# Binding a basic, mixed-chemistry surface with an antibody Fv

The target is a WYL domain-containing protein from Bacteria, and the binder is an antibody Fv. Every structure and binding effect described here is a computed prediction; nothing has been measured.

Target sequence: MVNTHDLIAQAIREKKQITAYYQDYFREMCPHALGTKKGKPQALFYQFGGESSKGQVFPGSDTNWRCIPIEGLVGVTIREGEWYTANNHSRAQTCIDYIEVEVSI

Starting design, heavy and light chains: VH: EVKLVESGGGLVKPGGSLKLSCAASGFKLSRYETSWVRQTPEKRLEWVVSIDPLGSATYLDSVKGRFTVSRDNARNILYLQMTSLRSEDTAMYFCARLPDFDVDSGGYIDVWGAGTSVTVSS VL: DVLMTQTPLSLPVSLGDQASISCRSSQTLQSNRGINNLDWFLQKPGQSPKLLIYKSPYRYSGVPDRFSGSGSGTDFTLKISRVEAEDLGVYYCFQGFTLVDTFGGGTKLEIK

Folding the sequences together gives this model.
């Protein structure tokens, strides 16, 4: 059985999409980094689809970046699909203190 | 309007117990990381405990085993159960919130309550 | 635990002066992604603390641009370019980078 950590690491290495529930919202995301924050396993995602507390999410929304403690993800699935990312980010990112896996350019 | 209102403070003898409450309005506690922070009579600020949206808590070493944070999501109230109180626990106790996950995941304290006073004295 | 040392403890100023407050940490607050995990708060008399600067040097929403943060790693500075009466109070630095969160001891900004 492949656990959530390993699925996310695989998706990062292979540039694959992750779908999952977090805080009861279904999310379609591209994982960019996996590591730890204050010793807690966390991952940085670009959410391009699904929903959030602010409604439906689309590529290029005001808030696409998600910093998720991976223990809170439910129903994690890896899949093929378009890779989504963004180059313009107006806020500091402090999601991961110590990176274990990061997407290659 | 986002608001945090603490209550339950008071005067208690060493070894006693108190349960503090923090009523949250304008947001759901279950979606935010929250903390208790205390301010001593000397005006030092000291972080006491944090609880994340998953319910995982991290405590200051000096309060481990004596203080317990909990959350009632239905009533939107954060609690701090304090037992075996000591004179050094005398402080103003604030509850505090980090930002909305889906708006800004910055990891900083953006809202404080007004505080509730705890005095531990013989 | 990370020690946070603020200097000075008290900073008397005249209105319109520039003010500078230092915070030094006992270990680096810079993440491996280069973010400085150092925040600044102001507590005005009779009030709870309010966020000024997060993850130095970023100014929180609604904070006047006369406040600026600088520094990195273990040495950080908060500057106020022109002190106004509403800026008086106690300033605290804060780190939430390590498992145990810690505050500096405070710097009281007051009128000469």
């Amino acid at each position: 059985m492949v656990n959530t950590h390993d699925l996310i690491a695989q998706a990062i290495r292979e540039k694959k999409q992750i779908t999952a529930y977090y805080q009861d919202y279904f999310r379609e995301m591209c994982p960019h980094a996996l590591g730890t924050k204050k010793g807690k396993p966390q991952a940085l995602f670009y959410q391009f689809g699904g929903e959030s507390s602010k409604g439906q999410v689309f590529p290029g929304s005001d808030t696409n970046w998600r910093c998720i403690p991976i223990e809170g993800l439910v129903g994690v699935t890896i899949r093929e699909g378009e890779w989504y990312t963004a180059n313009n980010h107006s806020r500091a990112q402090t999601c991961i203190d110590y990176i274990e896996v990061e997407v290659s350019i | 309007e986002v608001k945090l209102v603490e209550s339950g403070g008071g005067l208690v003898k060493p070894g006693g117990s108190l349960k503090l409450s923090c009523a949250a309005s304008g947001f759901k506690l279950s979606r935010y990381e929250t903390s208790w922070v205390r301010q001593t009579p000397e005006k030092r600020l000291e972080w006491v405990v944090s609880i994340d949206p998953l319910g995982s808590a991290t405590y200051l070493d000096s309060v481990k085993g004596r203080f317990t944070v909990s959350r009632d999501n239905a009533r939107n109230i954060l609690y701090l159960q304090m037992t075996s109180l000591r004179s050094e626990d005398t402080a103003m106790y604030f509850c505090a919130r980090l930002p909305d996950f889906d708006v800004d995941s910055g990891g900083y304290i953006d809202v404080w309550g007004a505080g509730t006073s705890v005095t531990v004295s013989s | 635990d990370v020690l946070m040392t603020q200097t000075p403890l008290s900073l008397p100023v005249s209105l319109g002066d520039q003010a500078s407050i230092s915070c030094r940490s006992s270990q680096t607050l810079q993440s491996n992604r280069g973010i400085n995990n150092l925040d600044w708060f102001l507590q005005k008399p009779g009030q709870s603390p309010k966020l000024l600067i997060y993850k130095s040097p970023y100014r929180y929403s609604g904070v006047p641009d006369r406040f600026s943060g600088s520094g990195s790693g273990t040495d950080f500075t908060l500057k106020i370019s022109r002190v106004e009466a509403e800026d008086l109070g106690v300033y605290y630095c804060f780190q939430g980078f390590t498992l145990v969160d810690t505050f500096g001891g405070g710097t009281k900004l007051e009128i000469k």

Numbering runs sequentially along each chain, so it isn't a standard antibody scheme.

What problem does this site pose? The target offers a crowd of positive charge: Lys37, Lys38, Lys40, Lys54, Arg27, Arg66 and Arg91. Among these sit acidic Glu71 and Asp97, and apolar patches around Tyr22, Cys67, Pro69 and Ile99. A binder has to answer the charges, cover the greasy spots and satisfy the polar backbone of the loop from Gln93 to Ile99. In each mutant below, ask which of those jobs a swap helps or hinders.

## 1. Heavy D102S/V103P/D104Y/S105G

All four swaps sit in CDR-H3, and together they are predicted to be harmful. In the starting design, heavy Asp102 forms salt bridges with target Arg27 and Arg66, and Val103 packs against Lys54. Asp104 only grazes Arg91, and Ser105 grazes Cys67 and Thr94. The model finds no reliable pose for the mutant, so its new contacts can't be read. A likely factor is that serine has no charge to offer the two arginines, but the four swaps can't be separated. The starting design stays the best design so far.

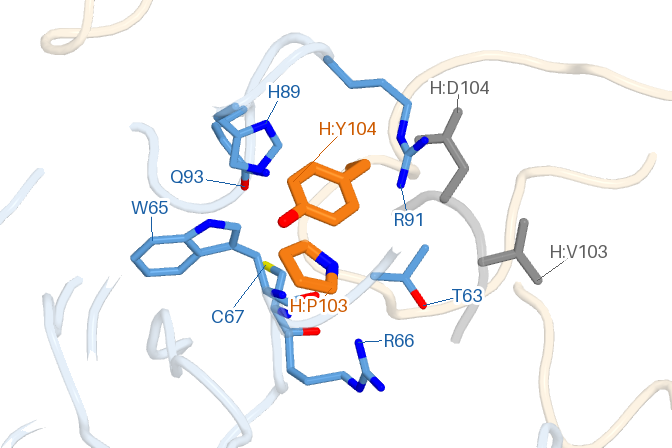
Heavy V103P and D104Y, with the old side chains in gray, the new ones in orange and target residues including Trp65, Cys67 and Arg91 in blue; the mutant is laid onto the earlier design's pose. The close-ups each come from a single predicted structure, whose polar contacts are dashed; the description keeps to bonds found in a majority of the models.

## 2. Heavy S56Y/G107D, light S31G

This mutant is more likely to bind, by the model. In CDR-H2, heavy Ser56 merely grazes target Lys40, while Tyr56 hydrogen-bonds to Glu71. In CDR-H3, Gly107 has no steady contact; Asp107 packs against Lys37 and forms a salt bridge with it. In CDR-L1, light Ser31 packs on Asp97, and Gly31 just brushes Asp97 and Tyr98. Backbone hydrogen bonds from heavy Gly106 to Thr94 and light Gly96 to Lys38 disappear. The new negative charge facing Lys37 probably helps, though no swap is tested alone. All three are carried forward.

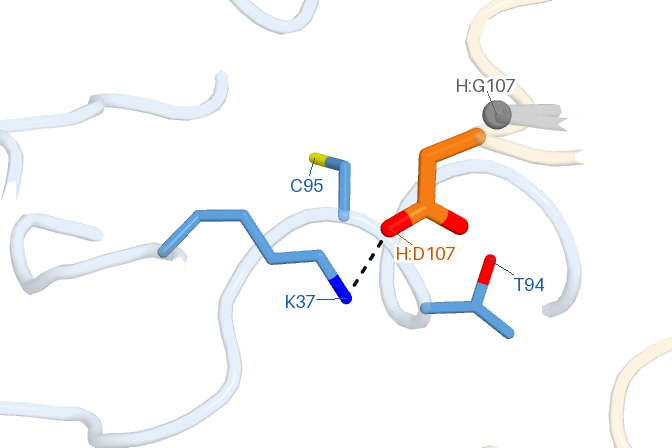
Heavy G107D near target Lys37, Thr94 and Cys95.

## 3. Heavy V103P, light G31R

The pair is predicted to be very harmful. Heavy Val103 had been packing on target Lys54, and light Gly31 had been skimming Asp97 and Tyr98. Again the model settles on no dependable pose, so the contacts don't explain the result. Charge alone wouldn't condemn an arginine near Asp97. Proline does restrict a backbone, which may disturb the CDR-H3 loop. Neither swap is kept.

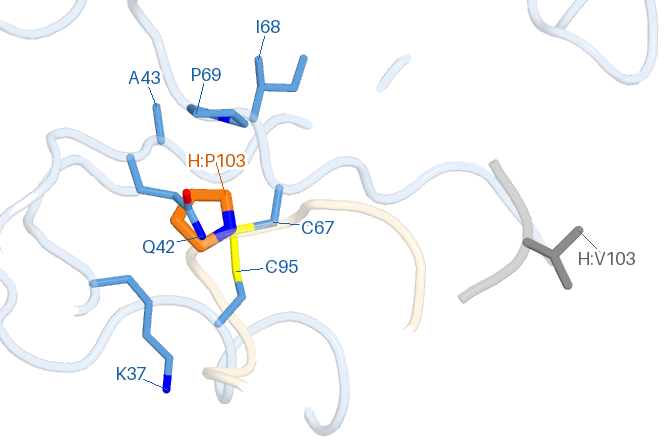
Heavy V103P near target Lys37, Cys67, Pro69 and Cys95, with the mutant laid onto the earlier design's pose.

## 4. Light R33N/G96S

By the model, these two swaps are helpful. In CDR-L1, light Arg33 hydrogen-bonds to target Gln93, packs on Gln93 and Ile99, and pairs with Glu102. Asn33 gives all that up except the packing on Ile99. In return, its side chain hydrogen-bonds to the backbone of Ile96, and it packs on Asp97. In CDR-L3, position 96 grazes Lys37 and Lys38 both before and after. The gain may come from a compact polar side chain suiting the polar loop backbone. Both swaps join the best design so far.

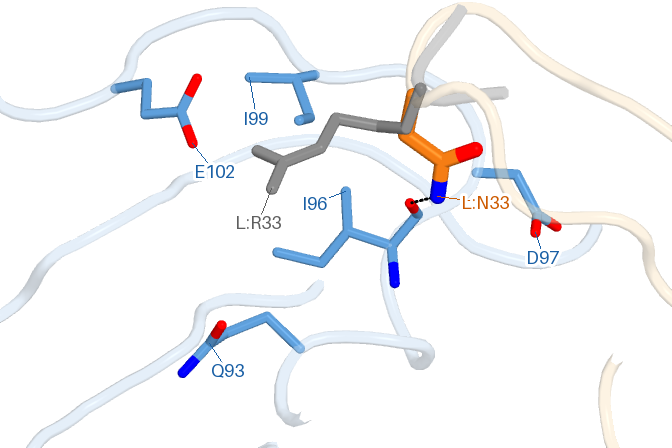
Light R33N near target Gln93, Ile96, Asp97, Ile99 and Glu102.

## 5. Heavy Y56R, light N33G/S96E/D101Y

Binding is predicted to suffer badly. Heavy Arg56 trades Tyr56's hydrogen bond to target Glu71 for a salt bridge, but it also lies close to Lys40, a like charge. Light Gly33 loses every steady contact Asn33 had with Ile96, Asp97 and Ile99. Light Glu96 still only grazes Lys38. Light Asp101, in CDR-L3, had a salt bridge with Lys38; Tyr101 just packs there. Heavy Phe101 also comes away from Arg66 and Cys67. Losing a negative charge opposite Lys38 is a plausible part of the cost. The best design so far is unchanged.

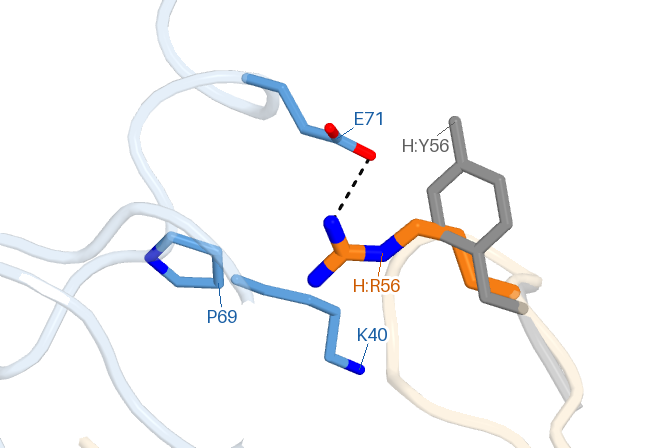
Heavy Y56R near target Lys40, Pro69 and Glu71.

## 6. Heavy L54F/F101M, light G31Q

This mutant is much less likely to bind, by the model. Heavy Leu54, in CDR-H2, packs on target Pro69, Glu71 and Gly72; Phe54 shifts to Tyr22 and Gly72. Heavy Met101 keeps all of Phe101's partners: Tyr22, Arg66, Cys67 and Ile68. Light Gln31 grazes Gln93, Thr94 and Ile96. Elsewhere, heavy Asp100 loses its salt bridge with Lys54, and light Asn32 loses its backbone pairing with Asp97. Heavy Asp52 now sits near Glu71, where like charges probably repel. None of the swaps is kept.

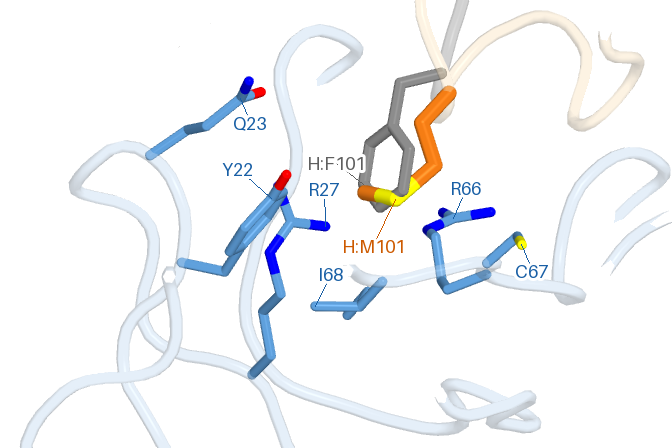
Heavy F101M near target Tyr22, Arg66, Cys67 and Ile68.

## 7. Heavy D107E, light N32S/N33R

Together these are predicted to be very harmful. Heavy Glu107 preserves the salt bridge with target Lys37, so the visible losses lie in CDR-L1. Light Asn32 pairs backbone to backbone with Asp97, its side chain hydrogen-bonds to the backbone of Ile99, and it packs on Tyr98 and Ile99. Ser32 merely grazes this loop. Arg33 restores a salt bridge with Glu102 but gives up the link to the backbone of Ile96. Serine's shorter side chain may simply reach less. The best design so far stands.

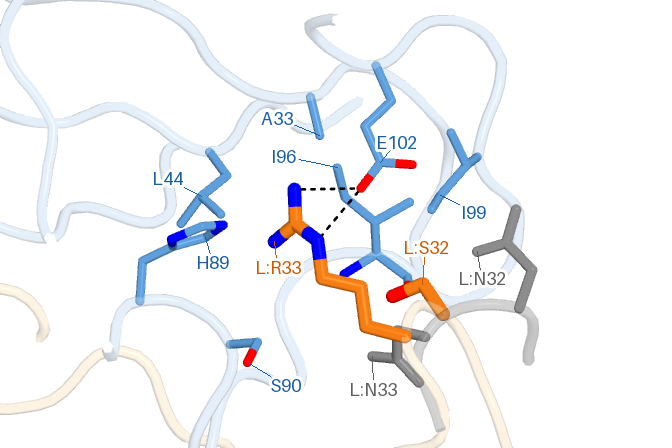
Light N33R and N32S near target Ser90, Ile96, Ile99 and Glu102, with the old binder laid onto the new pose.

## 8. Heavy D102E, light N37W/L99F/D101S

The model expects a large loss of binding. Heavy Asp102 bridges target Arg27 and Arg66 and hydrogen-bonds to Ser53; Glu102 keeps the Ser53 bond but only the Arg27 bridge. Light Trp37 swaps Asn37's hydrogen bonds to Lys37 and Asp97 for packing on Cys95, Ile96 and Asp97. Light Phe99 packs on Lys38 and Gly39, where Leu99 barely reached Lys38. Light Ser101 hydrogen-bonds to Lys38 but has no charge to pair with it. Weaker charge pairing across this basic surface is the likeliest common thread. Nothing is carried forward.

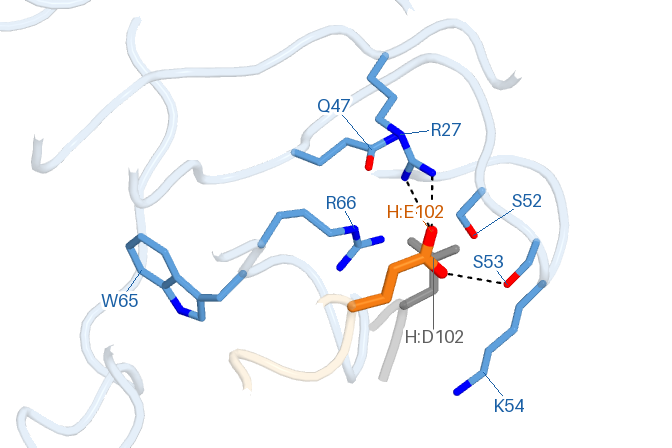
Heavy D102E near target Arg27, Ser52, Ser53 and Arg66.

## 9. Heavy F101L/D107N, light N33F

This combination is predicted to be very harmful. Heavy Leu101 packs only on target Cys67, a fraction of Phe101's reach. Heavy Asn107 still packs on Lys37 but loses the salt bridge, as expected for a neutral side chain. Light Phe33 packs on Ile99 and pairs with Asp97 through its backbone, yet it forfeits Asn33's hydrogen bond to the backbone of Ile96. Heavy Asp100 also drops its salt bridge with Lys54. The previous best remains.

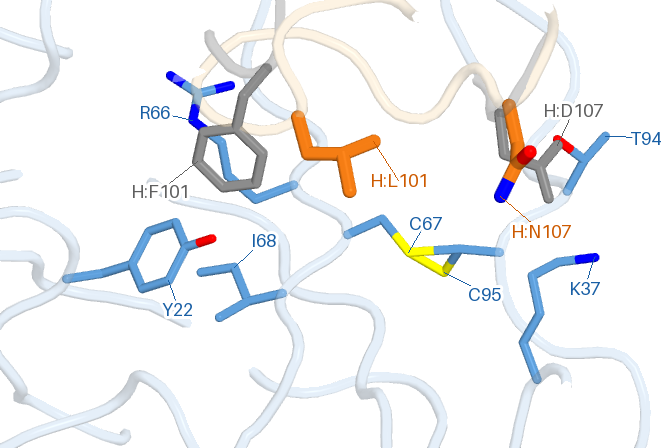
Heavy F101L and D107N near target Tyr22, Lys37, Cys67 and Cys95.

## 10. Heavy L54R/D100L/F101W, light F97S

Here too, binding is much less likely, by the model. Heavy Arg54 forms a salt bridge with target Glu71 but lies close to Lys40. Heavy Leu100 touches nothing steadily, so Asp100's salt bridge with Lys54 is gone. Heavy Trp101 moves to Leu44, Cys67, Thr94 and Cys95. In CDR-L3, light Ser97 only grazes Lys38 and Asp97, where Phe97 packed on Asp97 and Tyr98. Adding a positive charge and removing a negative one probably both hurt on so basic a surface. All four swaps are dropped.

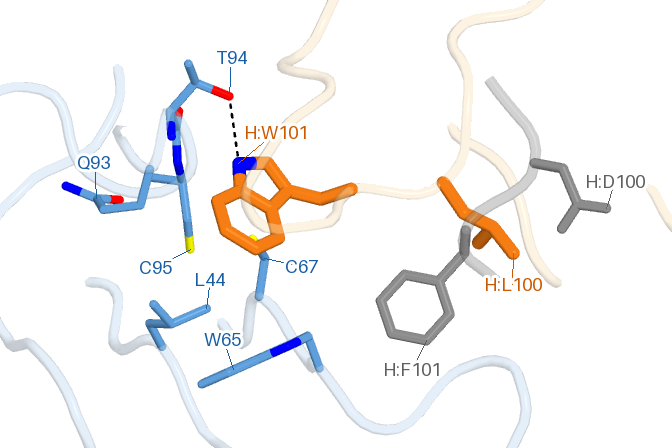
Heavy F101W and D100L near target Leu44, Cys67, Thr94 and Cys95, with the old binder laid onto the new pose.

## 11. Heavy L54V, light S96Q

The pair is predicted to be harmful. Heavy Val54 barely reaches target Glu71 and Gly72, whereas Leu54 packs on both and on Pro69. Light Gln96 grazes Lys38, little different from Ser96. Heavy Asp52 again comes close to Glu71, and light Asn33 loses its packing on Ile99. Valine's smaller side chain probably leaves the Pro69 patch less covered. The best design so far keeps Leu54 and Ser96.

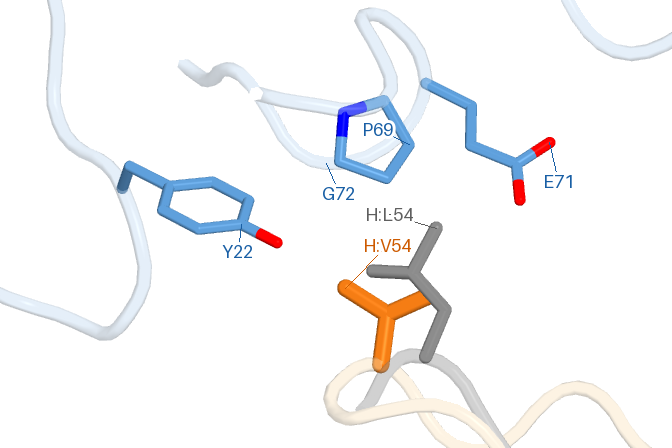
Heavy L54V near target Tyr22, Pro69, Glu71 and Gly72.

## 12. Heavy P53V/F101A, light Y58F/F97L

This mutant is predicted to be helpful. Heavy Val53, like Pro53, only grazes the target, around Tyr22, Gln23 and Pro69. Heavy Ala101 gives up Phe101's packing and just brushes Trp65, Arg66 and Cys67. In CDR-L2, light Phe58 packs on Ala92, where Tyr58 grazed Arg91. Light Leu97 keeps the packing on Asp97 but not on Tyr98. Heavy Asp100 loses its salt bridge with Lys54. Apolar Phe58 against Ala92 may contribute, but the contacts as a whole don't account for the gain. All four swaps are carried forward.

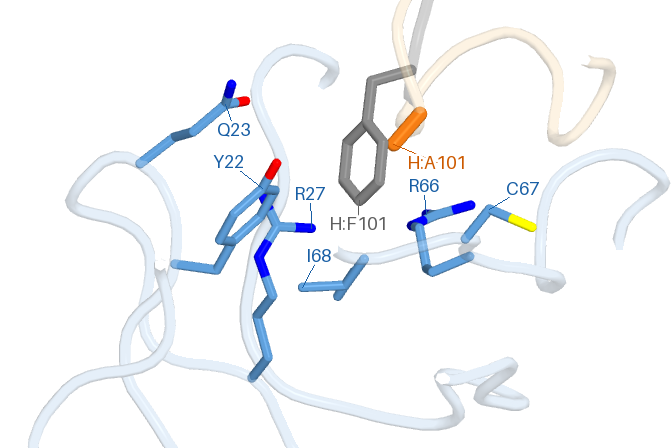
Heavy F101A near target Tyr22, Arg66, Cys67 and Ile68.

## 13. Light G31E/N32Y

These neighbors in CDR-L1 are predicted to be very harmful. Light Glu31 lands near target Asp97, where like charges should repel. Light Tyr32 packs on Ile99 but loses Asn32's hydrogen bonds with Asp97 and Ile99 and its packing on Tyr98. The damage spreads: light Asn33 lets go of Ile96 and Ile99, and light Asn37 of Asp97. A new backbone hydrogen bond from light Ser96 to Lys38 doesn't offset this in the prediction. Neither swap is kept.

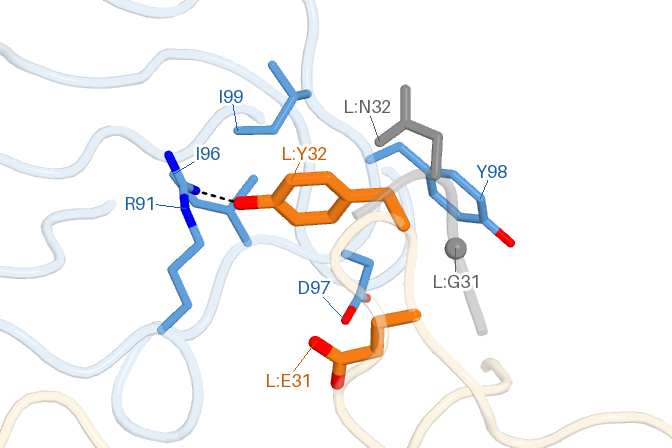
Light N32Y and G31E near target Ile96, Asp97, Tyr98 and Ile99.

## 14. Heavy D52E/T58W, light N32F

The model predicts a severe loss. Heavy Asp52 holds a salt bridge with target Lys40; Glu52 only grazes Pro69. Heavy Trp58 finds new packing on Lys38, where Thr58 had no steady contact. Light Phe32 packs on Ile99 but makes none of Asn32's hydrogen bonds to the loop, which fits its apolar side chain. Light Asn37 and light Phe58 also lose their contacts with Asp97 and Ala92. The best design so far is unchanged.

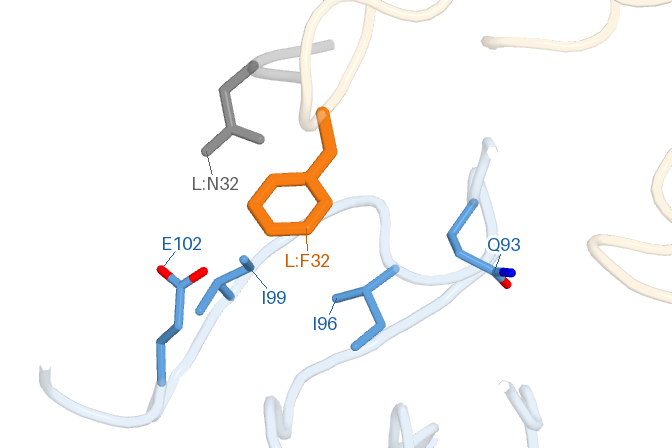
Light N32F near target Gln93, Ile96, Ile99 and Glu102, with the old binder laid onto the new pose.

## 15. Heavy R31Q/D100R, light Y54F/T98L

As a set, these are predicted to be harmful. In CDR-H1, heavy Arg31 hydrogen-bonds to target Gln23 and Ser53 despite sitting near Arg27; Gln31 only grazes those partners. Heavy Arg100 comes close to Lys38, an unfavorable match of charge. Light Phe54, in the framework, loses Tyr54's light touch on Arg91 and Ala92, while light Leu98 grazes Lys38 just as Thr98 did. Heavy Asp102 also loses its bridge to Arg66. Nothing is carried forward.

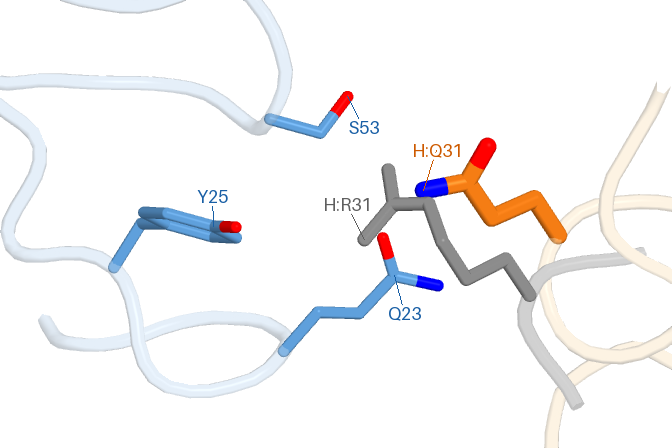
Heavy R31Q near target Gln23, Tyr25 and Ser53.

## 16. Heavy D100V/A101S, light Y54R

This mutant is less likely to bind, by the model. Heavy Asp100 grazes target Gln23 and Ser53; Val100 has no steady contact. Heavy Ser101 leaves Trp65, Arg66 and Cys67 and grazes Gln23 instead. Light Arg54 loses touch with Arg91 and Ala92, plausibly because two arginines repel. Heavy Arg31 also loses its hydrogen bond to Ser53, although heavy Val103 gains packing on Lys54. The best design so far holds.

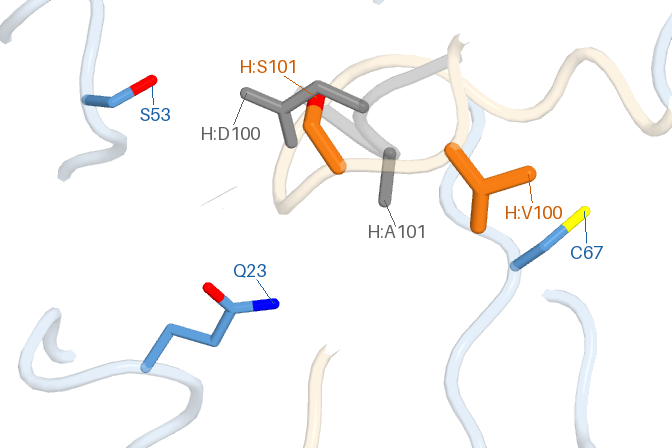
Heavy A101S and D100V near target Gln23, Ser53 and Cys67.

## 17. Heavy Y56T/D102Y, light Y60F

The three swaps are predicted to be harmful together. Heavy Tyr102 still packs on target Ser52 and hydrogen-bonds to Ser53, but Asp102's salt bridges with Arg27 and Arg66 vanish. Heavy Thr56 grazes Glu71, where Tyr56 grazed Lys40. Light Phe60, in CDR-L2, loses a slight touch on Arg91. Heavy Arg31 gives up its hydrogen bond to Gln23, and light Phe58 its packing on Ala92. Replacing a charged side chain with a neutral one opposite two arginines is the likeliest weakness. None is kept.

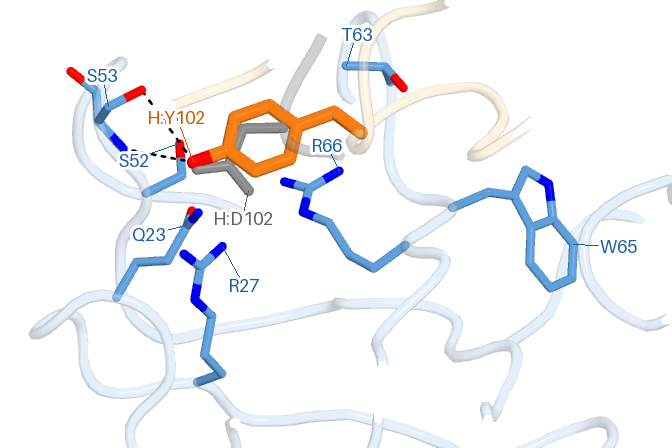
Heavy D102Y near target Arg27, Ser52, Ser53 and Arg66.

## 18. Heavy D104P/D107E, light G31T/S61K

This mutant is predicted to be harmful. Heavy Asp104 packs on and bridges target Arg91; Pro104 packs on Thr63 instead. Heavy Glu107 still packs on Lys37 and Cys95, but this time without the salt bridge. Light Thr31 gains a hydrogen bond to the backbone of Asp97, and light Lys61 touches nothing steadily, as Ser61 did. Heavy Asp52 also loses its bridge to Lys40. Fewer charge pairs probably outweigh the gain at Thr31. The swaps are dropped.

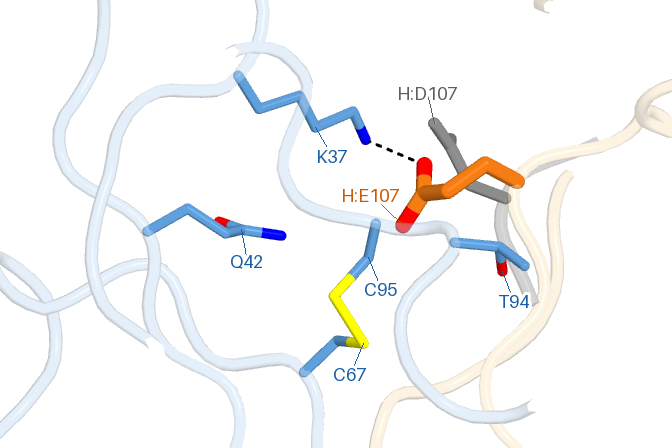
Heavy D107E near target Lys37, Cys67, Thr94 and Cys95.

## The best design overall

The best design is the one from mutant 12. It carries heavy P53V/S56Y/F101A/G107D and light S31G/R33N/Y58F/G96S/F97L, and is predicted to bind far better than the start.

Final design, heavy and light chains: VH: EVKLVESGGGLVKPGGSLKLSCAASGFKLSRYETSWVRQTPEKRLEWVVSIDVLGYATYLDSVKGRFTVSRDNARNILYLQMTSLRSEDTAMYFCARLPDADVDSGDYIDVWGAGTSVTVSS VL: DVLMTQTPLSLPVSLGDQASISCRSSQTLQGNNGINNLDWFLQKPGQSPKLLIYKSPFRYSGVPDRFSGSGSGTDFTLKISRVEAEDLGVYYCFQSLTLVDTFGGGTKLEIK

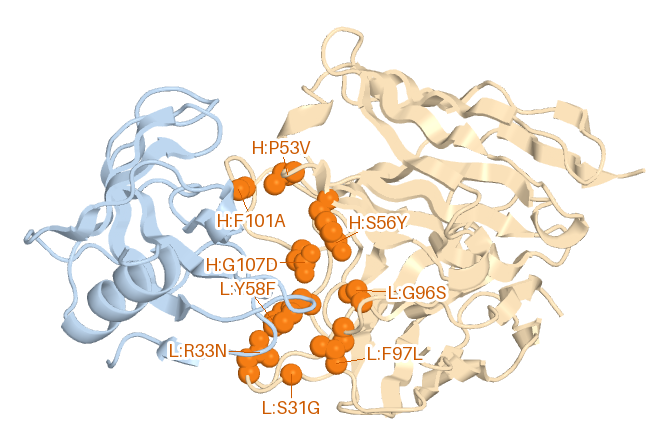
The whole final complex, with the target in pale blue, the binder in pale orange and the side chains that differ from the start as orange spheres.

## What this target wants from a binder

Above all, the predictions favor negative charge placed precisely. Heavy Asp52 faces Lys40, Asp102 faces Arg27 and Arg66, Asp104 faces Arg91, Asp107 faces Lys37, and light Asp101 faces Lys38. Glutamate is no safe substitute: it appears only in losing mutants at heavy 52, 102 and 107, though always with other swaps. Heavy Asp100 is less certain, since the best design lost its bridge to Lys54 and still improved.

Heavy 54 wants leucine, an apolar side chain long enough to cover Pro69; valine, phenylalanine and arginine all accompany losses. Heavy 101 favors small alanine over the bulkier side chains and serine, for reasons the contacts don't show. Heavy Arg31 earns its place through hydrogen bonds to Gln23 and Ser53, despite Arg27 nearby.

On the light chain, Asn32 and Asn33 meet the loop from Ile96 to Ile99 with compact, polar side chains, and every replacement tried in the improved designs loses. Gly31 seems best left small, and Phe58 suits Ala92.

What should you avoid? The predictions speak against new positive charge beside the lysines and arginines, acid beside Asp97, and proline in CDR-H3. Most swaps were tested in company, so treat each of these as a well-supported lean, not a proven rule.